A binder for this bacterial HTH cro/C1-type domain-containing protein had to cover a mostly helical surface where oily side chains lay among acidic and basic ones. Burying the former is usually favorable, whereas stripping water from the latter is costly unless they find new partners.

Target sequence: MHISYKPLWHTLLERDMRKEDLRLAAGMTTNMIANMSKEGKHISMDTLARICETLNCEITDVIELVPDEPTSAGGKEHERTETKNKGKRN

Starting nanobody sequence: QVQLVESGGGLVQPGGSLRLSCAASGFIFSTHLMSWVRQAPGEGFEWVSSIDKNGRTYDGDSAKGRFTTSRDDAKNTLYLQMSNLQPEDTGVYYCATIIAYSGGGAHLSWGQGTQVTVSS

Backbone model:
């Protein structure tokens, strides 16, 4: 499981807002915005709270949990792929 | 009409102090997170600090230990108390917030800014 910021990018699109507008309004550096597109990089809980207050939205409008992708390619002999939780997206 | 009007800038010597004000109108100030943003000559915009509707402040690295952000919701006014100013603090200072449209869109709103110059 890892964090995705895809809901945030959808929220900005729906609002006709740019990432730079959010960055300045919510108090973020350019590196913080750039890191939100990188795996393993996360914003602080304080930054998350500021984003939610700035956009008047819920945490689920900013982040989601996503399953890690399996590494198997074309193989069918591994039963574990059938038991992996796909997770819901909101 | 949404308006944000910054004031209180000026010329100060290194180590000096200034208090910036931002007069807000045309929206419900008390429900908005407010930010200070600055731009040095020839550079991009830098986030300085923010204050939420409950009065909790968030400081960028440039502000920590030197600047204090406050708000007076009765006067619809945002403040930035700056101390121990250095030449690298020179720039135009803006107050900024997100304003929602009735149709579901939103935009960043800010004023014309106030010039701060720190020079001997």
């Amino acid at each position: 499981m890892h964090i995705s910021y895809k809901p945030l990018w959808h929220t900005l699109l729906e609002r006709d807002m740019r990432k730079e507008d959010l960055r300045l309004a919510a108090g973020m550096t350019t590196n913080m915005i750039a890191n939100m597109s990188k795996e393993g990089k996360h914003i602080s809980m304080d930054t998350l709270a500021r984003i939610c207050e700035t956009l008047n939205c819920e945490i689920t409008d900013v982040i989601e949990l996503v399953p890690d992708e399996p590494t198997s390619a074309g193989g069918k002999e591994h039963e574990r792929t059938e038991t992996k939780n796909k997770g819901k997206r909101n | 009409q949404v308006q944000l009007v910054e004031s209180g800038g000026g010329l100060v010597q290194p180590g000096g102090s200034l208090r910036l004000s931002c007069a807000a109108s045309g929206f419900i100030f008390s429900t908005h997170l407010m930010s200070w943003v600055r731009q040095a000559p020839g550079e991009g915009f830098e986030w300085v600090s923010s204050i939420d509707k409950n009065g909790r402040t968030y400081d960028g690295d440039s502000a920590k230990g030197r600047f204090t952000t406050s708000r007076d919701d009765a006067k619809n006014t945002l403040y930035l108390q700056m101390s121990n100013l250095q030449p690298e603090d020179t720039g135009v200072y803006y107050c900024a917030t997100i304003i929602a449209y009735s149709g579901g869109g939103a935009h960043l709103s800010w004023g014309q800014g106030t010039q701060v110059t720190v020079s001997s």

Numbering runs sequentially along each chain rather than by an antibody scheme, and all mutations were in the binder. No binder here was made or tested; the structures and binding effects are computed predictions.

## Round 1: S50D and Y58F

In CDR2, Ser50 grazed target Ala25, Ala26 and Gly27, while Tyr58 packed against target Arg50. With S50D and Y58F, the predicted interface was far worse than that of the starting design, which remained the running best. No reliable pose emerged. Burying aspartate beside uncharged residues may have been costly, but neither mutation was isolated.

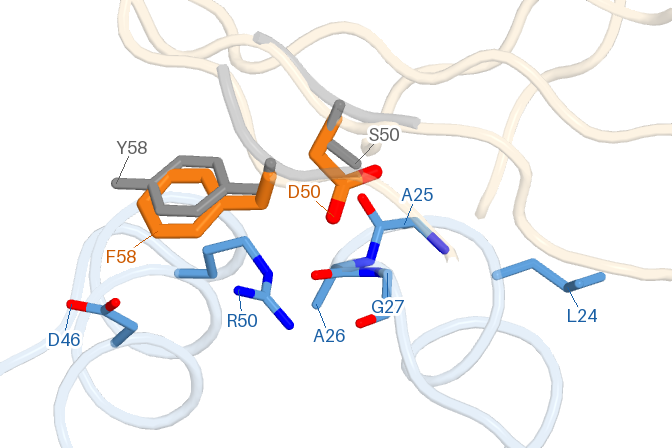
S50D and Y58F laid onto the earlier pose near target Ala25 and Arg50, with old side chains gray, new ones orange and target residues blue. In every panel, a dashed line is a polar contact in that particular model; the description keeps to bonds found in a majority of the models.

## Round 2: A106R

Ala106 in CDR3 made a backbone-to-backbone hydrogen bond with target Arg15 and touched target Met17. With A106R, predicted recognition deteriorated. The backbone bond survived, but the Met17 contact and several others vanished. The new positive charge lay close to Arg15, suggesting repulsion.

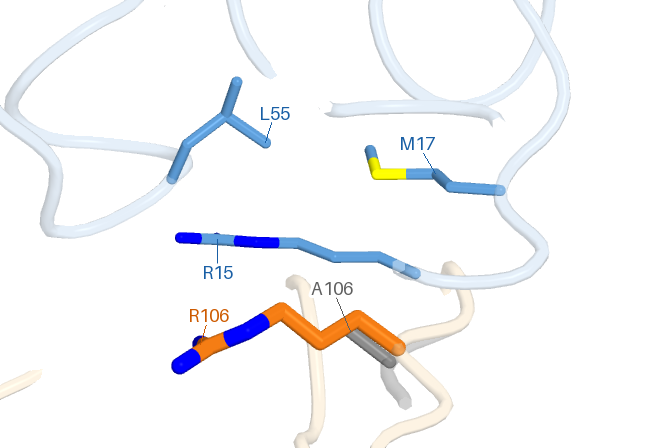
A106R beside target Arg15 and Met17.

## Round 3: A106N and L108Q

A106N changed that same alanine, and L108Q replaced a CDR3 leucine resting on target Asp21, Leu24 and Ala25. In the model, the pair left the binder much worse at binding. There was no dependable pose to inspect, though a polar amide may have suited leucine's largely oily patch poorly.

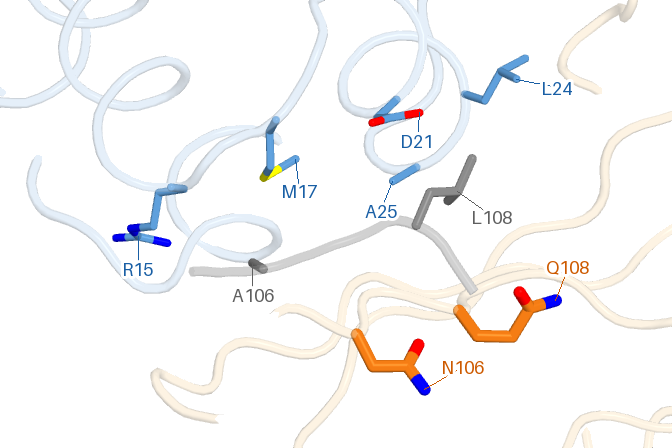
A106N and L108Q laid onto the earlier pose near target Arg15 and Leu24.

## Round 4: A106Q and L108A

Ala106 still met target Arg15 and Met17, and Leu108 the patch around target Leu24. With A106Q and L108A, the predicted hold was about unchanged, and neither was kept. Gln106 added a hydrogen bond to Arg15 and reached target Leu55, while Ala108 touched only target Asp21. Gains and losses may have cancelled.

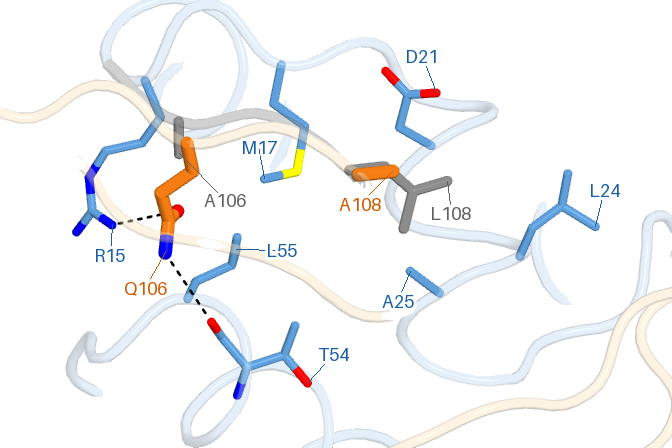
A106Q and L108A near target Arg15, Asp21 and Leu55.

## Round 5: I98V and Y101S

In CDR3, Ile98 packed against target Met17, Ala25 and Thr54, while Tyr101 had no lasting contact. With I98V and Y101S, the predicted interface was better, and this became the running best. Val98 kept only Met17 and Thr54, and Ser101 made no steady contact, so the contacts did not explain the gain.

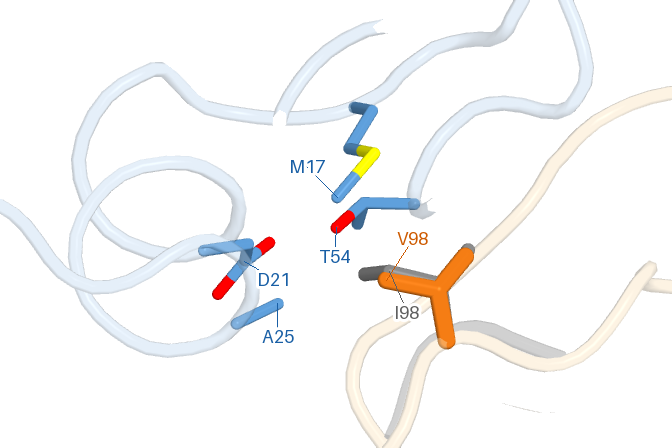
I98V among target Met17, Ala25 and Thr54.

## Round 6: L33H and Y58Q

Leu33 in CDR1 lay against target Arg50 and Glu53, and Tyr58 against Arg50. With L33H and Y58Q, predicted recognition deteriorated sharply. His33 hydrogen-bonded to target Thr54 and the Ala25 backbone, and Gln58 still touched Arg50, but binder Arg56 lost its salt bridge to target Asp46. The new bonds apparently could not replace that bridge and the nonpolar packing.

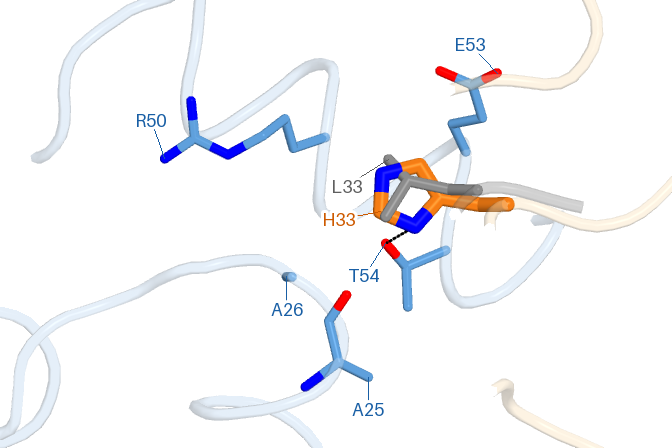
L33H near target Ala25, Glu53 and Thr54.

## Round 7: S35N and S50A

Ser35 in CDR1 hydrogen-bonded to the backbone of target Ala25, which binder Ser50 brushed. S35N with S50A left the modelled binder worse at binding. Asn35 kept the bond and packed on Ala25, Ala50 made no steady contact, and binder Leu33 lost target Arg50. The bulkier asparagine may have nudged the surfaces apart.

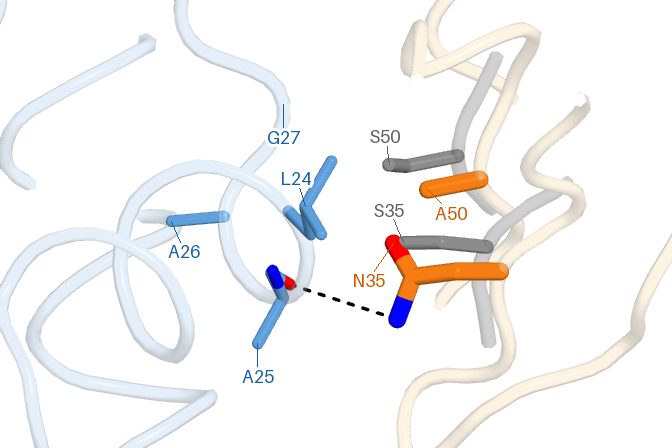
S35N and S50A beside target Ala25, Ala26 and Gly27.

## Round 8: Y58F and G104N

Tyr58 rested on target Arg50, and Gly104 in CDR3 had no stable partner. With Y58F and G104N, the predicted hold tightened, giving a new running best. Phe58 packed on target Asp46 as well as Arg50, while Asn104 skimmed target Arg15. Either could have helped, and the result cast suspicion on S50D in round 1.

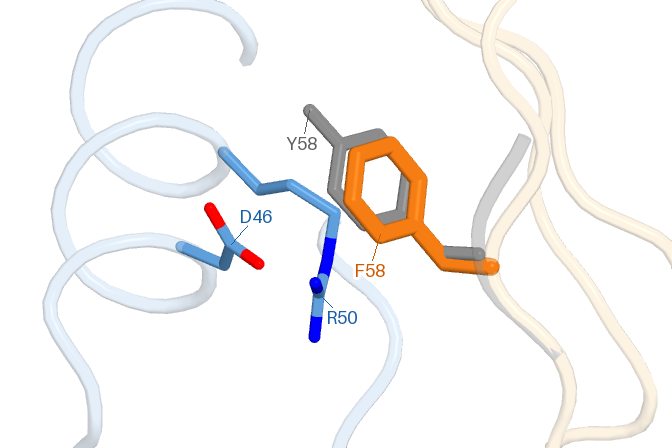
Y58F against target Asp46 and Arg50.

## Round 9: F58Y and L108S

Phe58 covered target Asp46 and Arg50, and Leu108 touched target Asp21, Leu24 and Ala25. With F58Y and L108S, the predicted interface was worse than that of the running best. Tyr58 retained both contacts, but Ser108 only brushed Asp21. Lost leucine packing was a plausible cause, although the restored hydroxyl could have contributed.

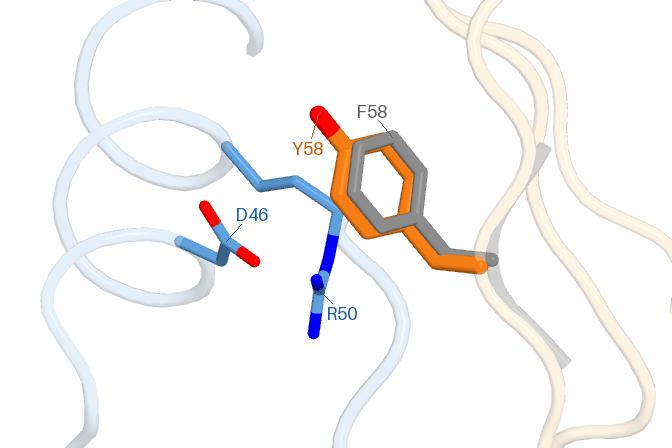
F58Y against target Asp46 and Arg50.

## Round 10: V98I

Val98 touched target Met17 and Thr54. With V98I, predicted recognition was essentially unaltered, and valine stayed. Ile98 regained target Ala25, while binder Phe58 lost target Asp46. Either branched side chain seemed adequate, hinting that Y101S had mattered in round 5.

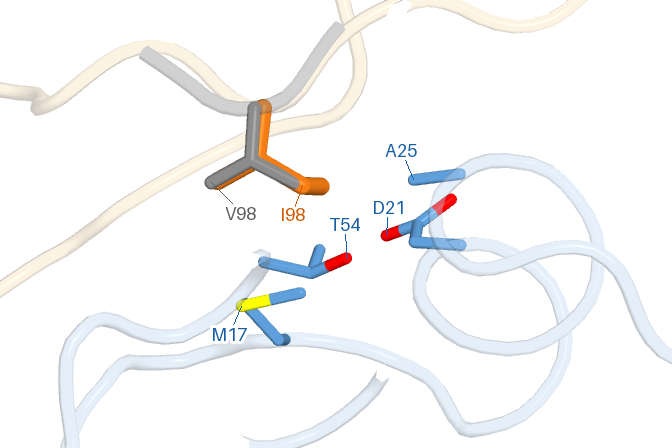
V98I among target Met17, Ala25 and Thr54.

## Round 11: D52M

Asp52 in CDR2 sat near target Glu53, another negative charge. D52M left the modelled binder better at binding and joined the running best. Met52 packed against target Ala49, Arg50 and Glu53. It probably both relieved repulsion and laid a flexible nonpolar chain along the helix.

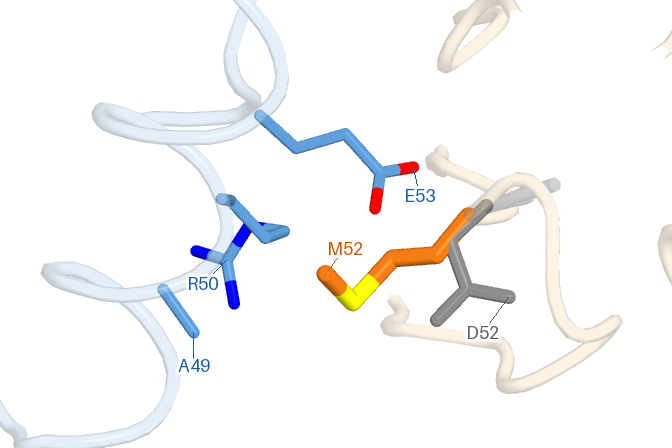
D52M beside target Ala49, Arg50 and Glu53.

## Round 12: M52N

Met52 now spanned target Ala49, Arg50 and Glu53. With M52N, the predicted hold loosened greatly. Asn52 hydrogen-bonded to Glu53 but reached neither of the others; binder Lys53 lost its backbone bond to Glu53, and binder Trp47 lost target Met28. Being neutral was apparently not enough to match methionine.

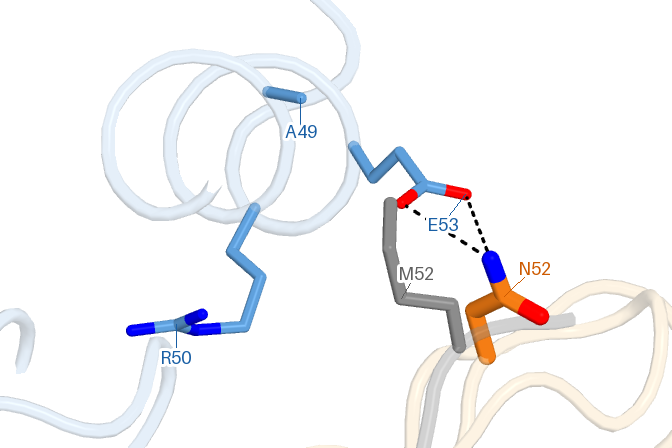
M52N near target Ala49, Arg50 and Glu53.

## Round 13: L33Q and M52D

Leu33 and Met52 both leaned on target Arg50 and Glu53. With L33Q and M52D, the predicted interface was far worse than that of the running best. Gln33 hydrogen-bonded to target Thr54 and the Ala25 backbone, while Asp52 had no steady partner. As in round 6, polar bonds seemed a poor trade for packing, though reverting Met52 confounded the comparison.

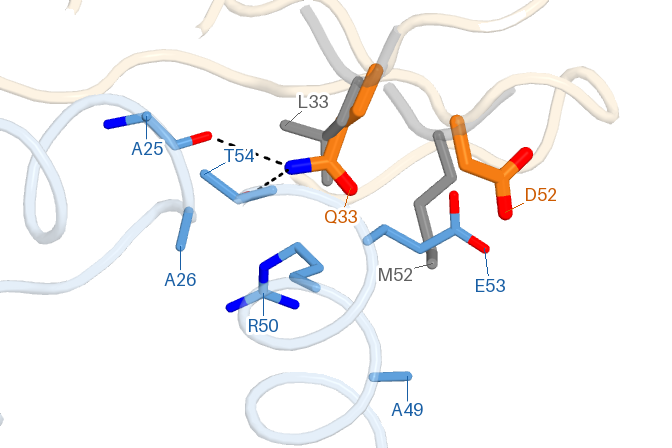
L33Q and M52D near target Ala25, Glu53 and Thr54.

## Round 14: F58I and A106W

Phe58 lay on target Asp46 and Arg50, while Ala106 met target Arg15 and Met17. With F58I and A106W, predicted recognition deteriorated severely. Ile58 touched only Arg50, and Trp106 kept the backbone bond but exchanged Met17 for packing on target Arg15 and Leu55. Either the lost ring or the added bulk could have been responsible.

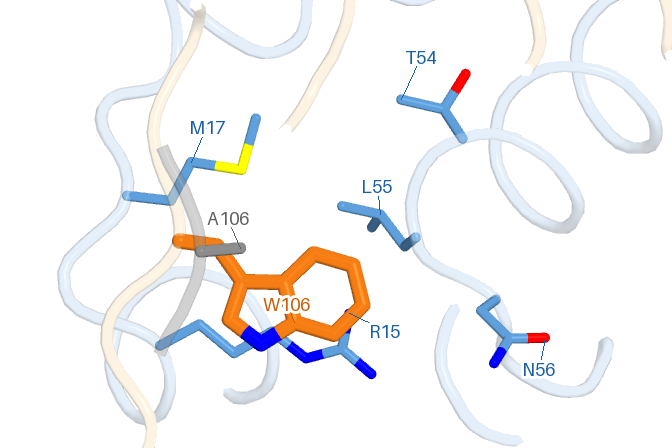
A106W near target Arg15, Met17 and Leu55.

## Round 15: M52L and N104G

Met52 contacted target Ala49, Arg50 and Glu53, and Asn104 grazed target Glu14 and Arg15. M52L with N104G left the modelled binder much worse at binding. Leu52 touched only Glu53, and Gly104 still brushed Arg15. Branched leucine probably lacked methionine's reach, although glycine may also have loosened the loop.

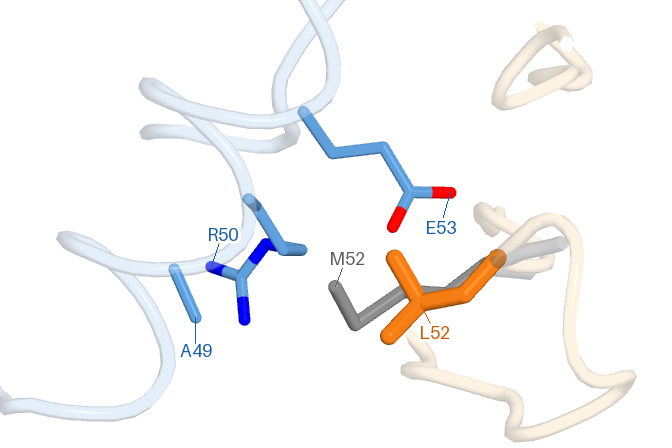
M52L near target Ala49, Arg50 and Glu53.

## Round 16: F58V

Phe58 packed against target Asp46 and Arg50. With F58V alone, the predicted hold loosened greatly. Val58 retained only Arg50, as isoleucine and glutamine had. A broad aromatic face probably covered this spot better, since such rings pair well with arginine.

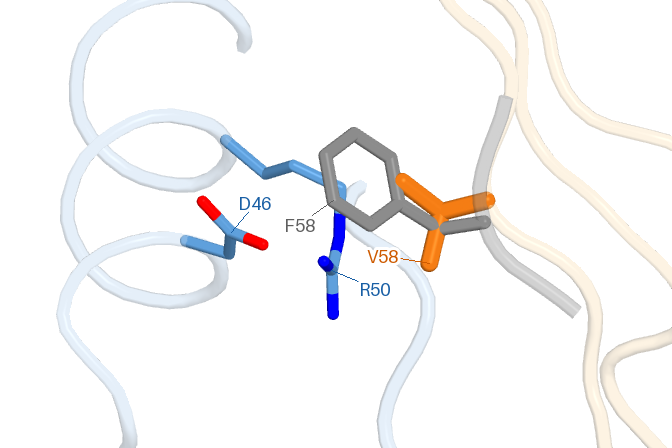
F58V near target Asp46 and Arg50.

## Round 17: N104D and L108R

Asn104 lightly touched target Glu14 and Arg15, and Leu108 covered target Asp21, Leu24 and Ala25. With N104D and L108R, the predicted interface was worse than that of the running best. Asp104 made no lasting contact. Arg108 formed a salt bridge with Asp21 but approached target Arg18 and lost Leu24 and Ala25, which may have outweighed the bridge.

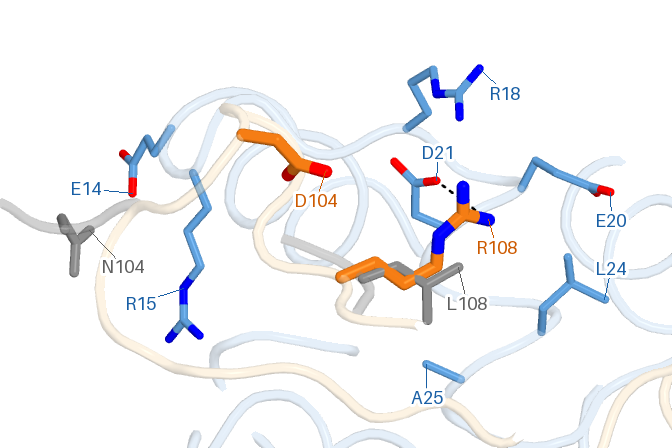
N104D and L108R near target Arg15, Arg18 and Asp21.

## What the predictions favor

The overall best came from round 11 and carried D52M, Y58F, I98V, Y101S and G104N. It had a confidently modelled interface and was predicted to bind far better than the start.

Final sequence: QVQLVESGGGLVQPGGSLRLSCAASGFIFSTHLMSWVRQAPGEGFEWVSSIMKNGRTFDGDSAKGRFTTSRDDAKNTLYLQMSNLQPEDTGVYYCATVIASSGNGAHLSWGQGTQVTVSS

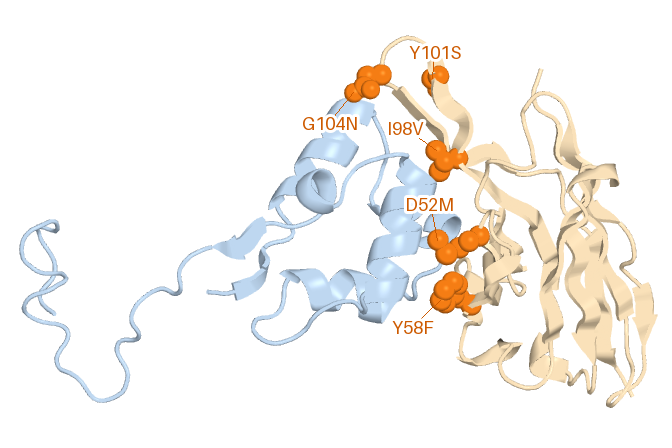
The final complex, with the target pale blue, the binder pale orange and changed side chains as orange spheres.

The predictions favored nonpolar cover for the target helix bearing Asp46, Ala49, Arg50 and Glu53. The clearest evidence supported methionine at binder position 52 and an aromatic ring at 58, with weaker support for leucine at 33. Binder Arg56 and Lys53 added a salt bridge and a backbone bond.

Target Leu24 was covered by binder Leu108 and the unvaried framework residues Val37, Phe45 and Trp110, while binder Trp47 met target Gly27 and Met28. Valine or isoleucine served at binder position 98. The small Ser35 and Ala106 bonded to the target backbone, though glutamine at 106 was tolerated alongside Ala108.

The models argued against like charges beside target Arg15 or Glu53, small aliphatic residues at binder position 58, and, less certainly, aspartate at binder position 50. Above all, they disfavored giving up broad packing for an extra hydrogen bond or salt bridge.